A binder for the bacterial cell division protein ZapA has to cover a largely hydrophobic surface, built from helices and strands and bordered by charged side chains, without crowding it or burying unpaired polar groups. Nothing here is measured in a lab: the structures are predictions, and each effect is judged from the computed interface.

Target sequence: MSNIEISLRIFGRDLTLACPPKEKENLIKAAKLLNEELDNINDKNNALIIAGLTLANKLLTNNPNSNNVDNIDYSKIIKKIENVLEK

Starting design, a 70-residue minibinder: SSSSDDDDDEIEKLSENIDILRALIRAVKKAIEKAEKKGEDGDDIKILKIILAIFIITLAILEEEKKELS

Folding the sequences together gives this model.
């Protein structure tokens, strides 16, 4: 079981990642979503972690129009991830 | 020399964000493992795997930025 290398362009960076072949599509999709979210963020110092948390929150709540970073807390994201399965 | 404490503050902030992402990655991996054991439908697992990919990419970039500052 060997990893493959993929090349992604994120936030003006060329990033090379090793991943299992079956994860390639997910990484490509994630890179596209991150680049789109980064266009919406004015805080360049924290843009990347804010984009990641905002996307995770949108995906967990199924609310693509929620484009707000002012109330994102990583503890809440962790709880939402855990709650997806426990109900 | 003229090295300043500002570089240490940026590295510490990056380290904090890296720690946050590592915790998020652990939580998502645990959720995926739990879902696979329960035989959950593929939509929830697909969403969790996209979120995991997002966090892995973000972490890789932050680690590279931290390396550039050190």
């Amino acid at each position: 079981m060997s990893n493959i290398e993929i090349s992604l362009r994120i936030f003006g960076r060329d990033l090379t990642l090793a991943c299992p072949p079956k994860e390639k599509e997910n990484l490509i999709k994630a890179a596209k979503l991150l680049n789109e979210e980064l266009d919406n963020i004015n805080d360049k110092n924290n843009a990347l972690i804010i984009a990641g948390l905002t996307l995770a929150n949108k995906l967990l709540t199924n609310n693509p129009n929620s484009n707000n970073v002012d109330n994102i807390d990583y503890s809440k994201i962790i709880k939402k991830i855990e709650n997806v399965l426990e109900k | 020399s003229s090295s300043s404490d500002d570089d240490d503050d940026e590295i510490e902030k990056l380290s904090e964000n890296i720690d946050i992402l590592r915790a998020l990655i652990r939580a998502v991996k645990k959720a995926i493992e739990k879902a696979e054991k329960k035989g959950e439908d593929g939509d929830d697992i697909k969403i969790l795997k996209i979120i995991l990919a997002i966090f892995i990419i973000t972490l890789a970039i932050l680690e590279e930025e931290k390396k550039e500052l050190s």

The binder's first helix lies along target I49 and the stretch from Y74 to L85. Its second runs across target N26 to L34 and L48 to L60, reaching strand residues L8, I10, R13 and L15. All substitutions are in the binder, and each trial is compared with the template, the best design so far.

The first trial is L48P's backbone restriction paired with a change of charge: L48->P + E65->H. Binder L48 grazes target I81, and E65 forms a salt bridge with target R13. Computed binding goes down. P48 has no steady contact, H65 only brushes target R13 and N45, and packing on target L34, V84 and L85 suffers elsewhere. Proline probably disturbs the helix, though the lost bridge may contribute.

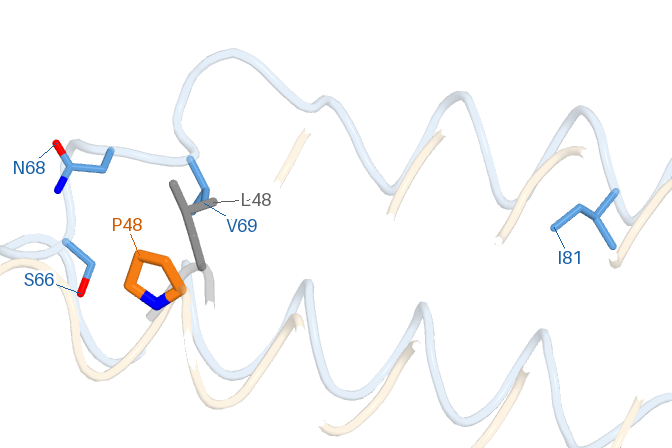
Binder L48->P near target S66, N68, V69 and I81, with the old side chain gray, the new one orange and target residues blue. Each close-up shows one of several predicted models, with close polar atoms joined by dashes; the discussion ignores those that don't recur across predictions.

Next comes N17->L + F55->Y, where N17 rests on target I49 and F55 on target A56. The pair underperforms in silico. L17 adds target I81 and V84, Y55 moves to target L53, and the pose shifts, costing the first helix earlier contacts with target Y74, I78 and I81. The new packing may not repay that rearrangement.

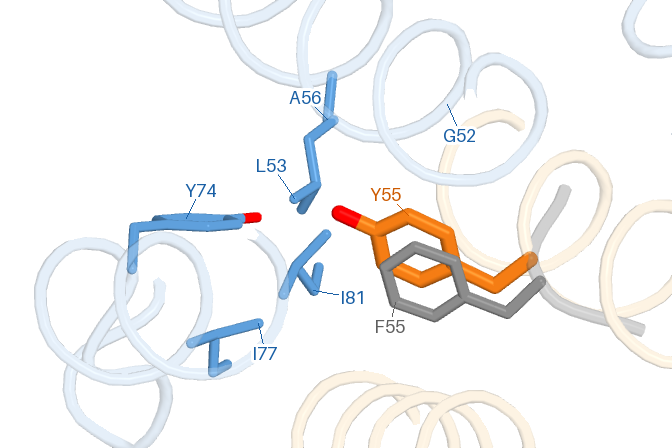
Binder F55->Y with target G52, L53 and A56.

In T58->Y + E64->D, the threonine packs against target L48, while the glutamate skims target R13 and L15. This is predicted to destabilize the complex severely, and no reliable binding arrangement emerges. A tyrosine ring may be too large for the space beside target L48, although aspartate, a poor helix former, could share the blame.

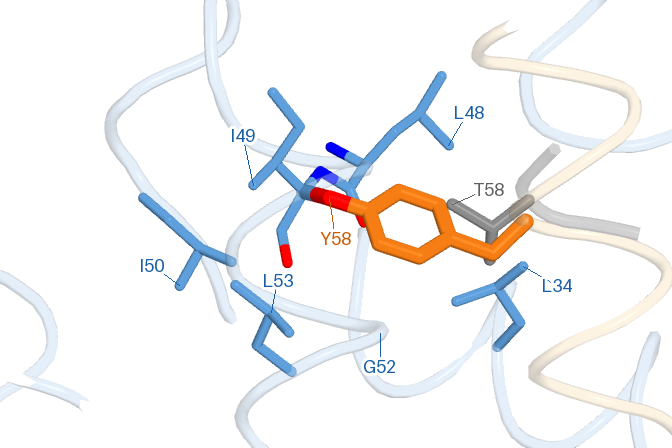
Binder T58->Y with target L34, L48, I49 and G52.

I47->K + A53->K replaces residues that touch target L59 and target N26 and L27, respectively. Computed binding goes up, and this becomes the template. K47 hydrogen bonds to target N62. K53 keeps the alanine's contacts and adds a salt bridge with target E23. Lysine plausibly suits these borders because its carbon chain can pack while its charged tip finds a polar partner.

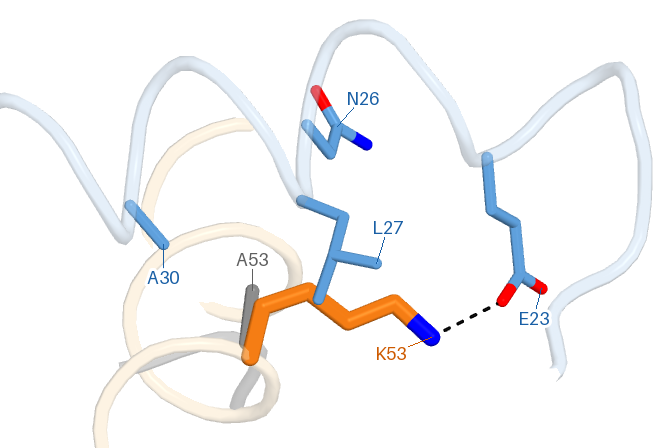
Binder A53->K with target E23, N26 and L27.

On the first helix, A27->L + K34->E alters an alanine barely reaching target I78 and I81 and a lysine lying against target L85. The combination is predicted to diminish binding. L27 packs on both isoleucines and E34 still meets target L85, but binder L24 loses target I77 and I78. The larger residue may displace its neighbor; the charge reversal could also matter.

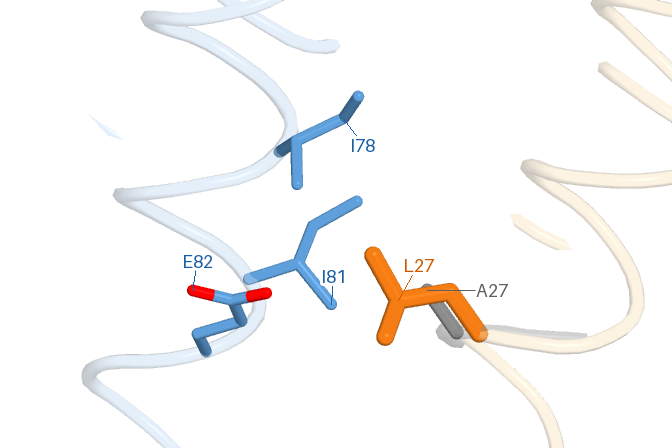
Binder A27->L with target I78, I81 and E82.

The following trial, D44->T + F55->N, changes the residues lying on target V84 and A56, respectively. Computed binding falls sharply, leaving no trustworthy pose. A likely cause is the exchange of an aromatic ring for a small polar amide in hydrophobic surroundings, though the threonine's effect is not separated.

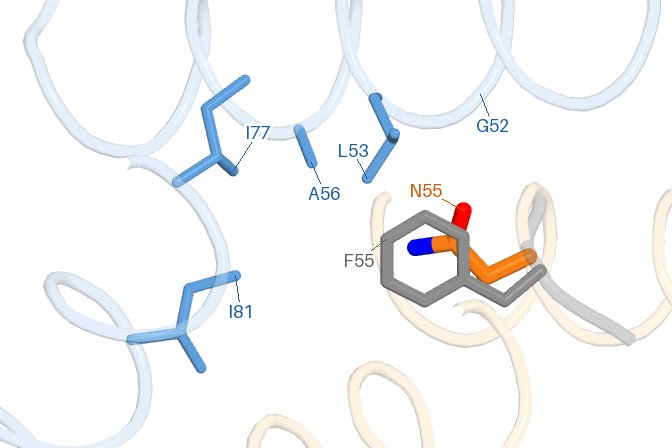
Binder F55->N with target G52, L53, A56 and I81.

D44->E + T58->V revisits the contacts with target V84 and L48, respectively. Predicted binding is essentially unchanged. E44 only grazes target V84, while V58 holds target L48 and adds L34. Valine is about the size of threonine, so its tolerance fits the inference that space matters more than the hydroxyl at position 58.

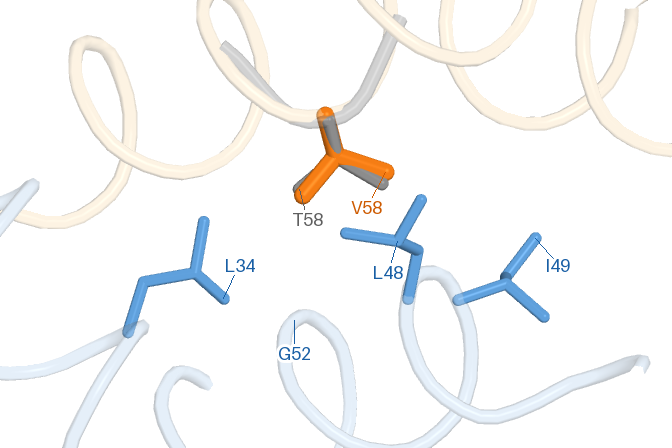
Binder T58->V with target L34 and L48.

In L21->F + K53->Y, the leucine touches target I49, and the lysine lies along target E23, N26 and L27, pairing with E23. The pair is predicted to stabilize the complex and is carried forward. F21 adds target L53, and Y53 keeps the lysine's packing. The pose shifts: binder K49 takes over the bridge to target E23 and binder I50 gains target A30, while the first helix gives up contacts with target Y74, I78 and I81. Broader aromatic packing with the charge pair preserved may explain the gain.

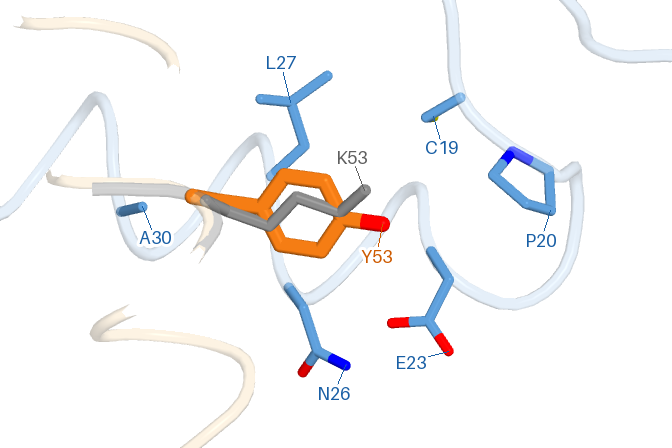
Binder K53->Y with target C19, E23, N26 and L27.

N17->Q + E65->M changes a residue resting on target I49 and one paired with target R13. The design performs about like the template in silico. Q17 keeps its contact, M65 merely brushes target R13 and L48, and the first helix regains target Y74 and I78. This salt bridge appears dispensable, which makes proline the likelier culprit in the first trial.

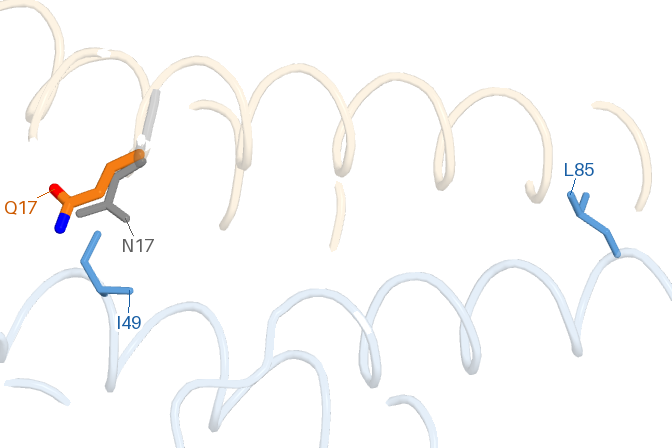
Binder N17->Q with target I49 and L85.

In the binder's loop, E40->F + D41->L replaces a glutamate that skims target N67 and N68 and an aspartate with no steady partner. Computed binding holds level. F40 reaches target L85, L41 finds no lasting contact, and the first helix recovers some packing. The loop is probably too peripheral for added hydrophobic surface to matter.

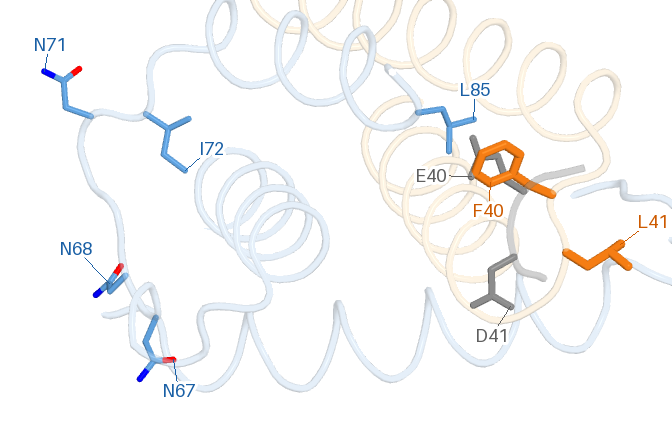
Binder E40->F + D41->L with target N67, N68 and L85.

The trial I54->M + F55->L acts on the center, where I54 touches target A30, G52 and L55, and F55 touches target A56. It is predicted to destabilize the complex. M54 loses target G52, L55 on the binder has no steady contact, and binder K46 approaches the like charge of target K29. Hydrophobicity alone seems insufficient here; shape and reach probably count too.

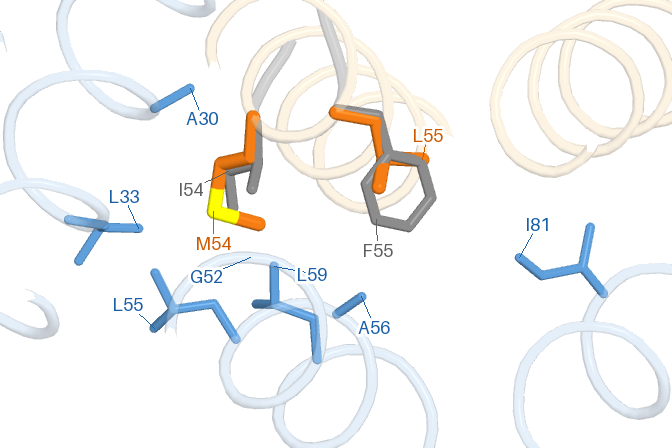
Binder I54->M + F55->L with target A30, G52, L55 and A56.

With N17->I + I57->V, the asparagine lies on target I49, and the isoleucine sits among target L8, I10, L27, A30, A31 and L34. Computed binding drops. I17 adds target I81, V84 and L85, but V57 retains only target I10 and L34. Valine likely underfills this pocket. Still, both aliphatic replacements at 17 have accompanied losses, so that position may contribute.

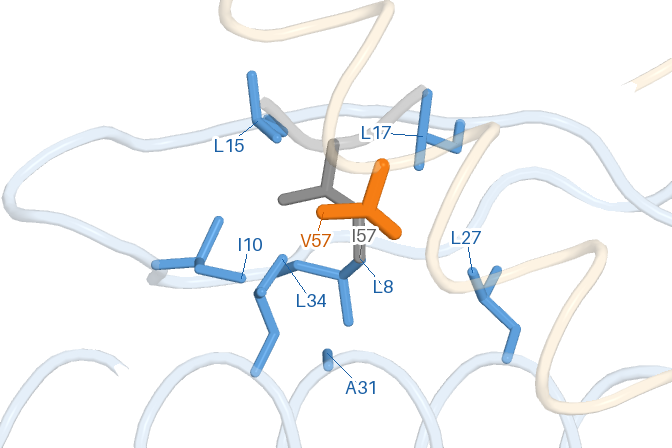
Binder I57->V with target L8, I10, L27, A31 and L34.

N17->Y + I51->L alters the contact with target I49 and, at 51, the packing on target A56, L59 and L60. No clear change in binding is predicted. Both new residues keep those partners, and binder K46 pairs with target E25 while binder I54 loses target G52. The patch facing 51 apparently accepts either isomer.

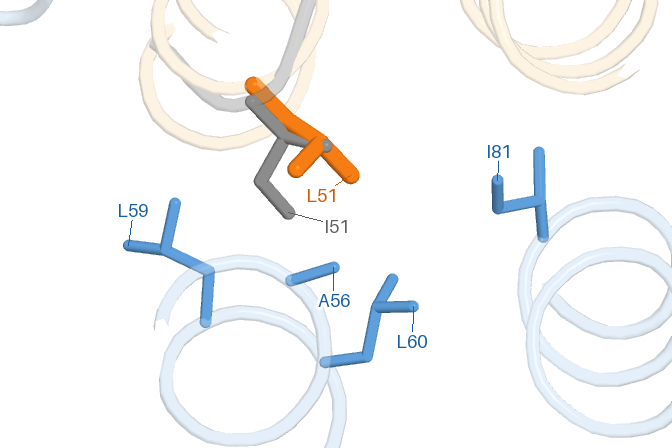
Binder I51->L with target A56, L59 and L60.

In D43->T + E64->I, the aspartate has no regular partner and the glutamate forms a salt bridge with target R13. Computed binding stays about where it was. T43 remains unengaged and I64 only grazes target R13 and L15, while the first helix picks up packing. This bridge also seems expendable, perhaps because it is exposed to water.

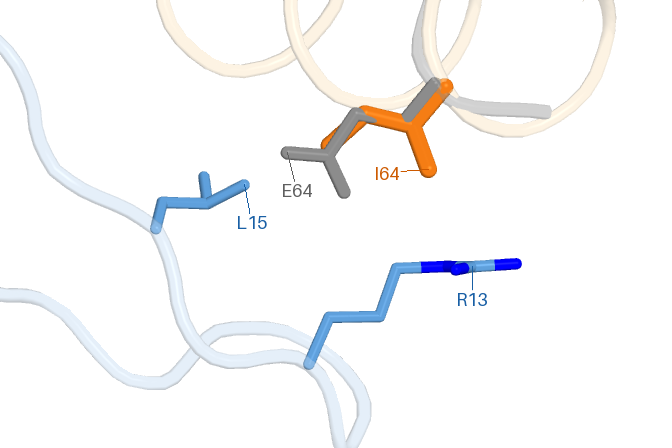
Binder E64->I with target R13 and L15.

F55->Y + L62->T changes the ring on target A56 and a leucine packed against target L48 and I49. The pair is predicted to boost binding and becomes the template. Y55 lies on target G52 and hydrogen bonds to its backbone, which glycine leaves accessible. T62 barely reaches target L48, but binder F21 now packs there, and binder T58 gains target L34. Since Y55 earlier accompanied a loss and lacked this hydrogen bond, any benefit probably depends on the pose and neighboring residues.

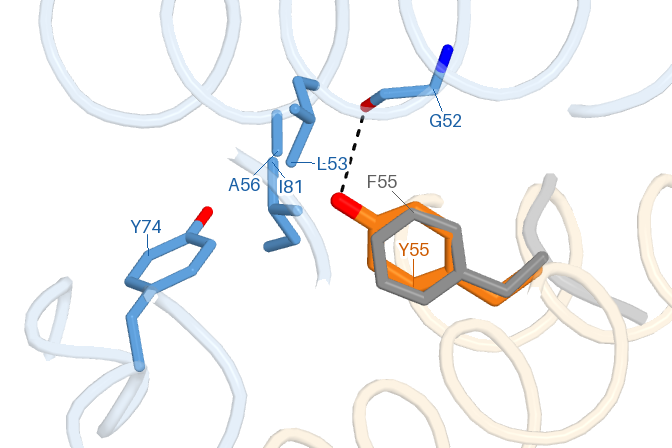
Binder F55->Y with target G52, L53 and A56.

For L48->Y + E64->Q, the starting contacts are faint: binder L48 with target L60, and E64 with target R13 and L15. The result is a tie in silico. Y48 packs on target L60 and I72, Q64 hydrogen bonds to target R13, and binder E65 pairs with that arginine, while binder K13 loses its hydrogen bond to target N46. These peripheral changes may be small or may cancel.

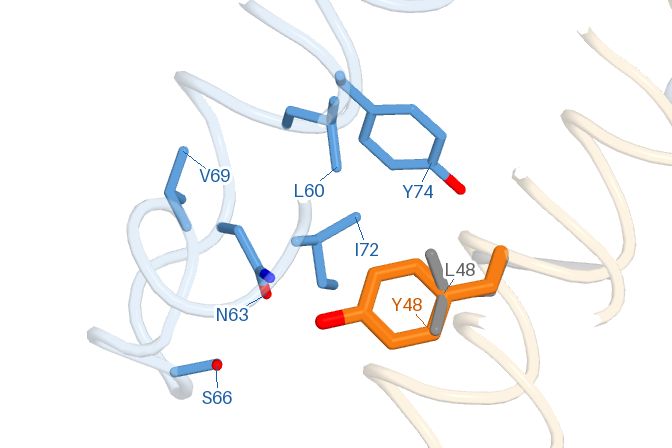
Binder L48->Y with target L60, V69 and I72.

I20->L + E64->Q pairs the same glutamine with a change to an isoleucine touching target I49, I81 and V84. Predicted binding scarcely moves. L20 keeps only target I49, while Q64 and binder E65 again engage target R13. Either the lost packing matters little or the polar contacts offset it.

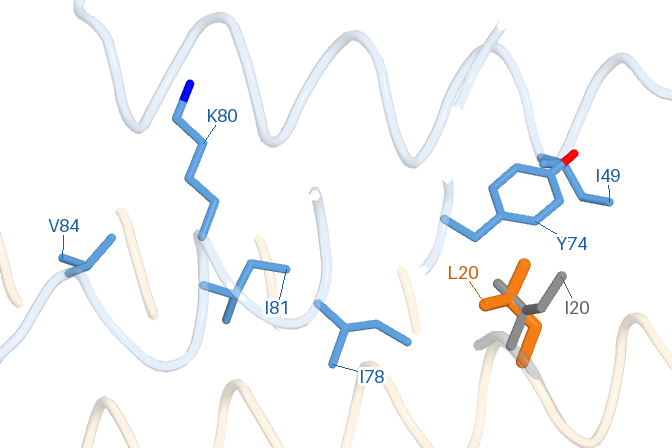
Binder I20->L with target I49, I81 and V84.

The best design carries L21->F + I47->K + A53->Y + F55->Y + L62->T. It far outperforms the start in silico, and its interface is predicted with confidence.

Final design: SSSSDDDDDEIEKLSENIDIFRALIRAVKKAIEKAEKKGEDGDDIKKLKIILYIYIITLAITEEEKKELS

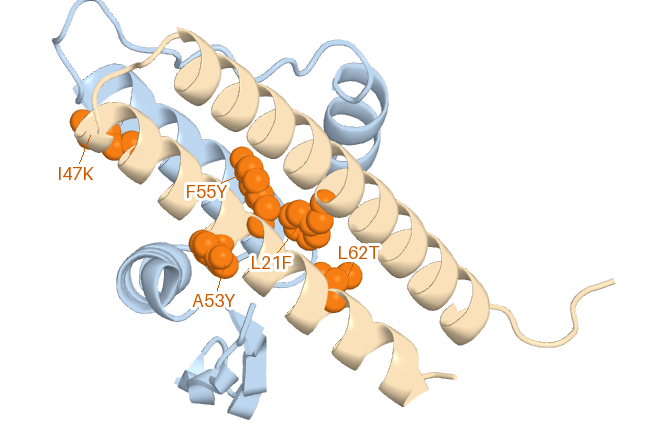
The final complex, with the target pale blue, the binder pale orange and side chains that differ from the start as orange spheres.

The predictions favor a closely fitted hydrophobic core on the binder's second helix, although paired substitutions leave individual credit uncertain. That means isoleucine at 57 in the pocket around target I10 and L34, isoleucine at 54 and 61, isoleucine or leucine at 51, and a compact threonine or valine at 58. Aromatics suit 21 against target L48 and I49, 53 along target E23 to L27, and 55, where tyrosine can reach the backbone of target G52 in the design carrying T62. At the border, lysines at 46 and 49 complement target E25 and E23, while the salt bridges from 64 and 65 to target R13 appear individually optional.

The predictions argue against proline within the second helix, bulk at 58, shrinking 57 and removing the ring at 55. Extra hydrophobic contacts from 17, 27 or the loop bring no computed gain in the combinations tried.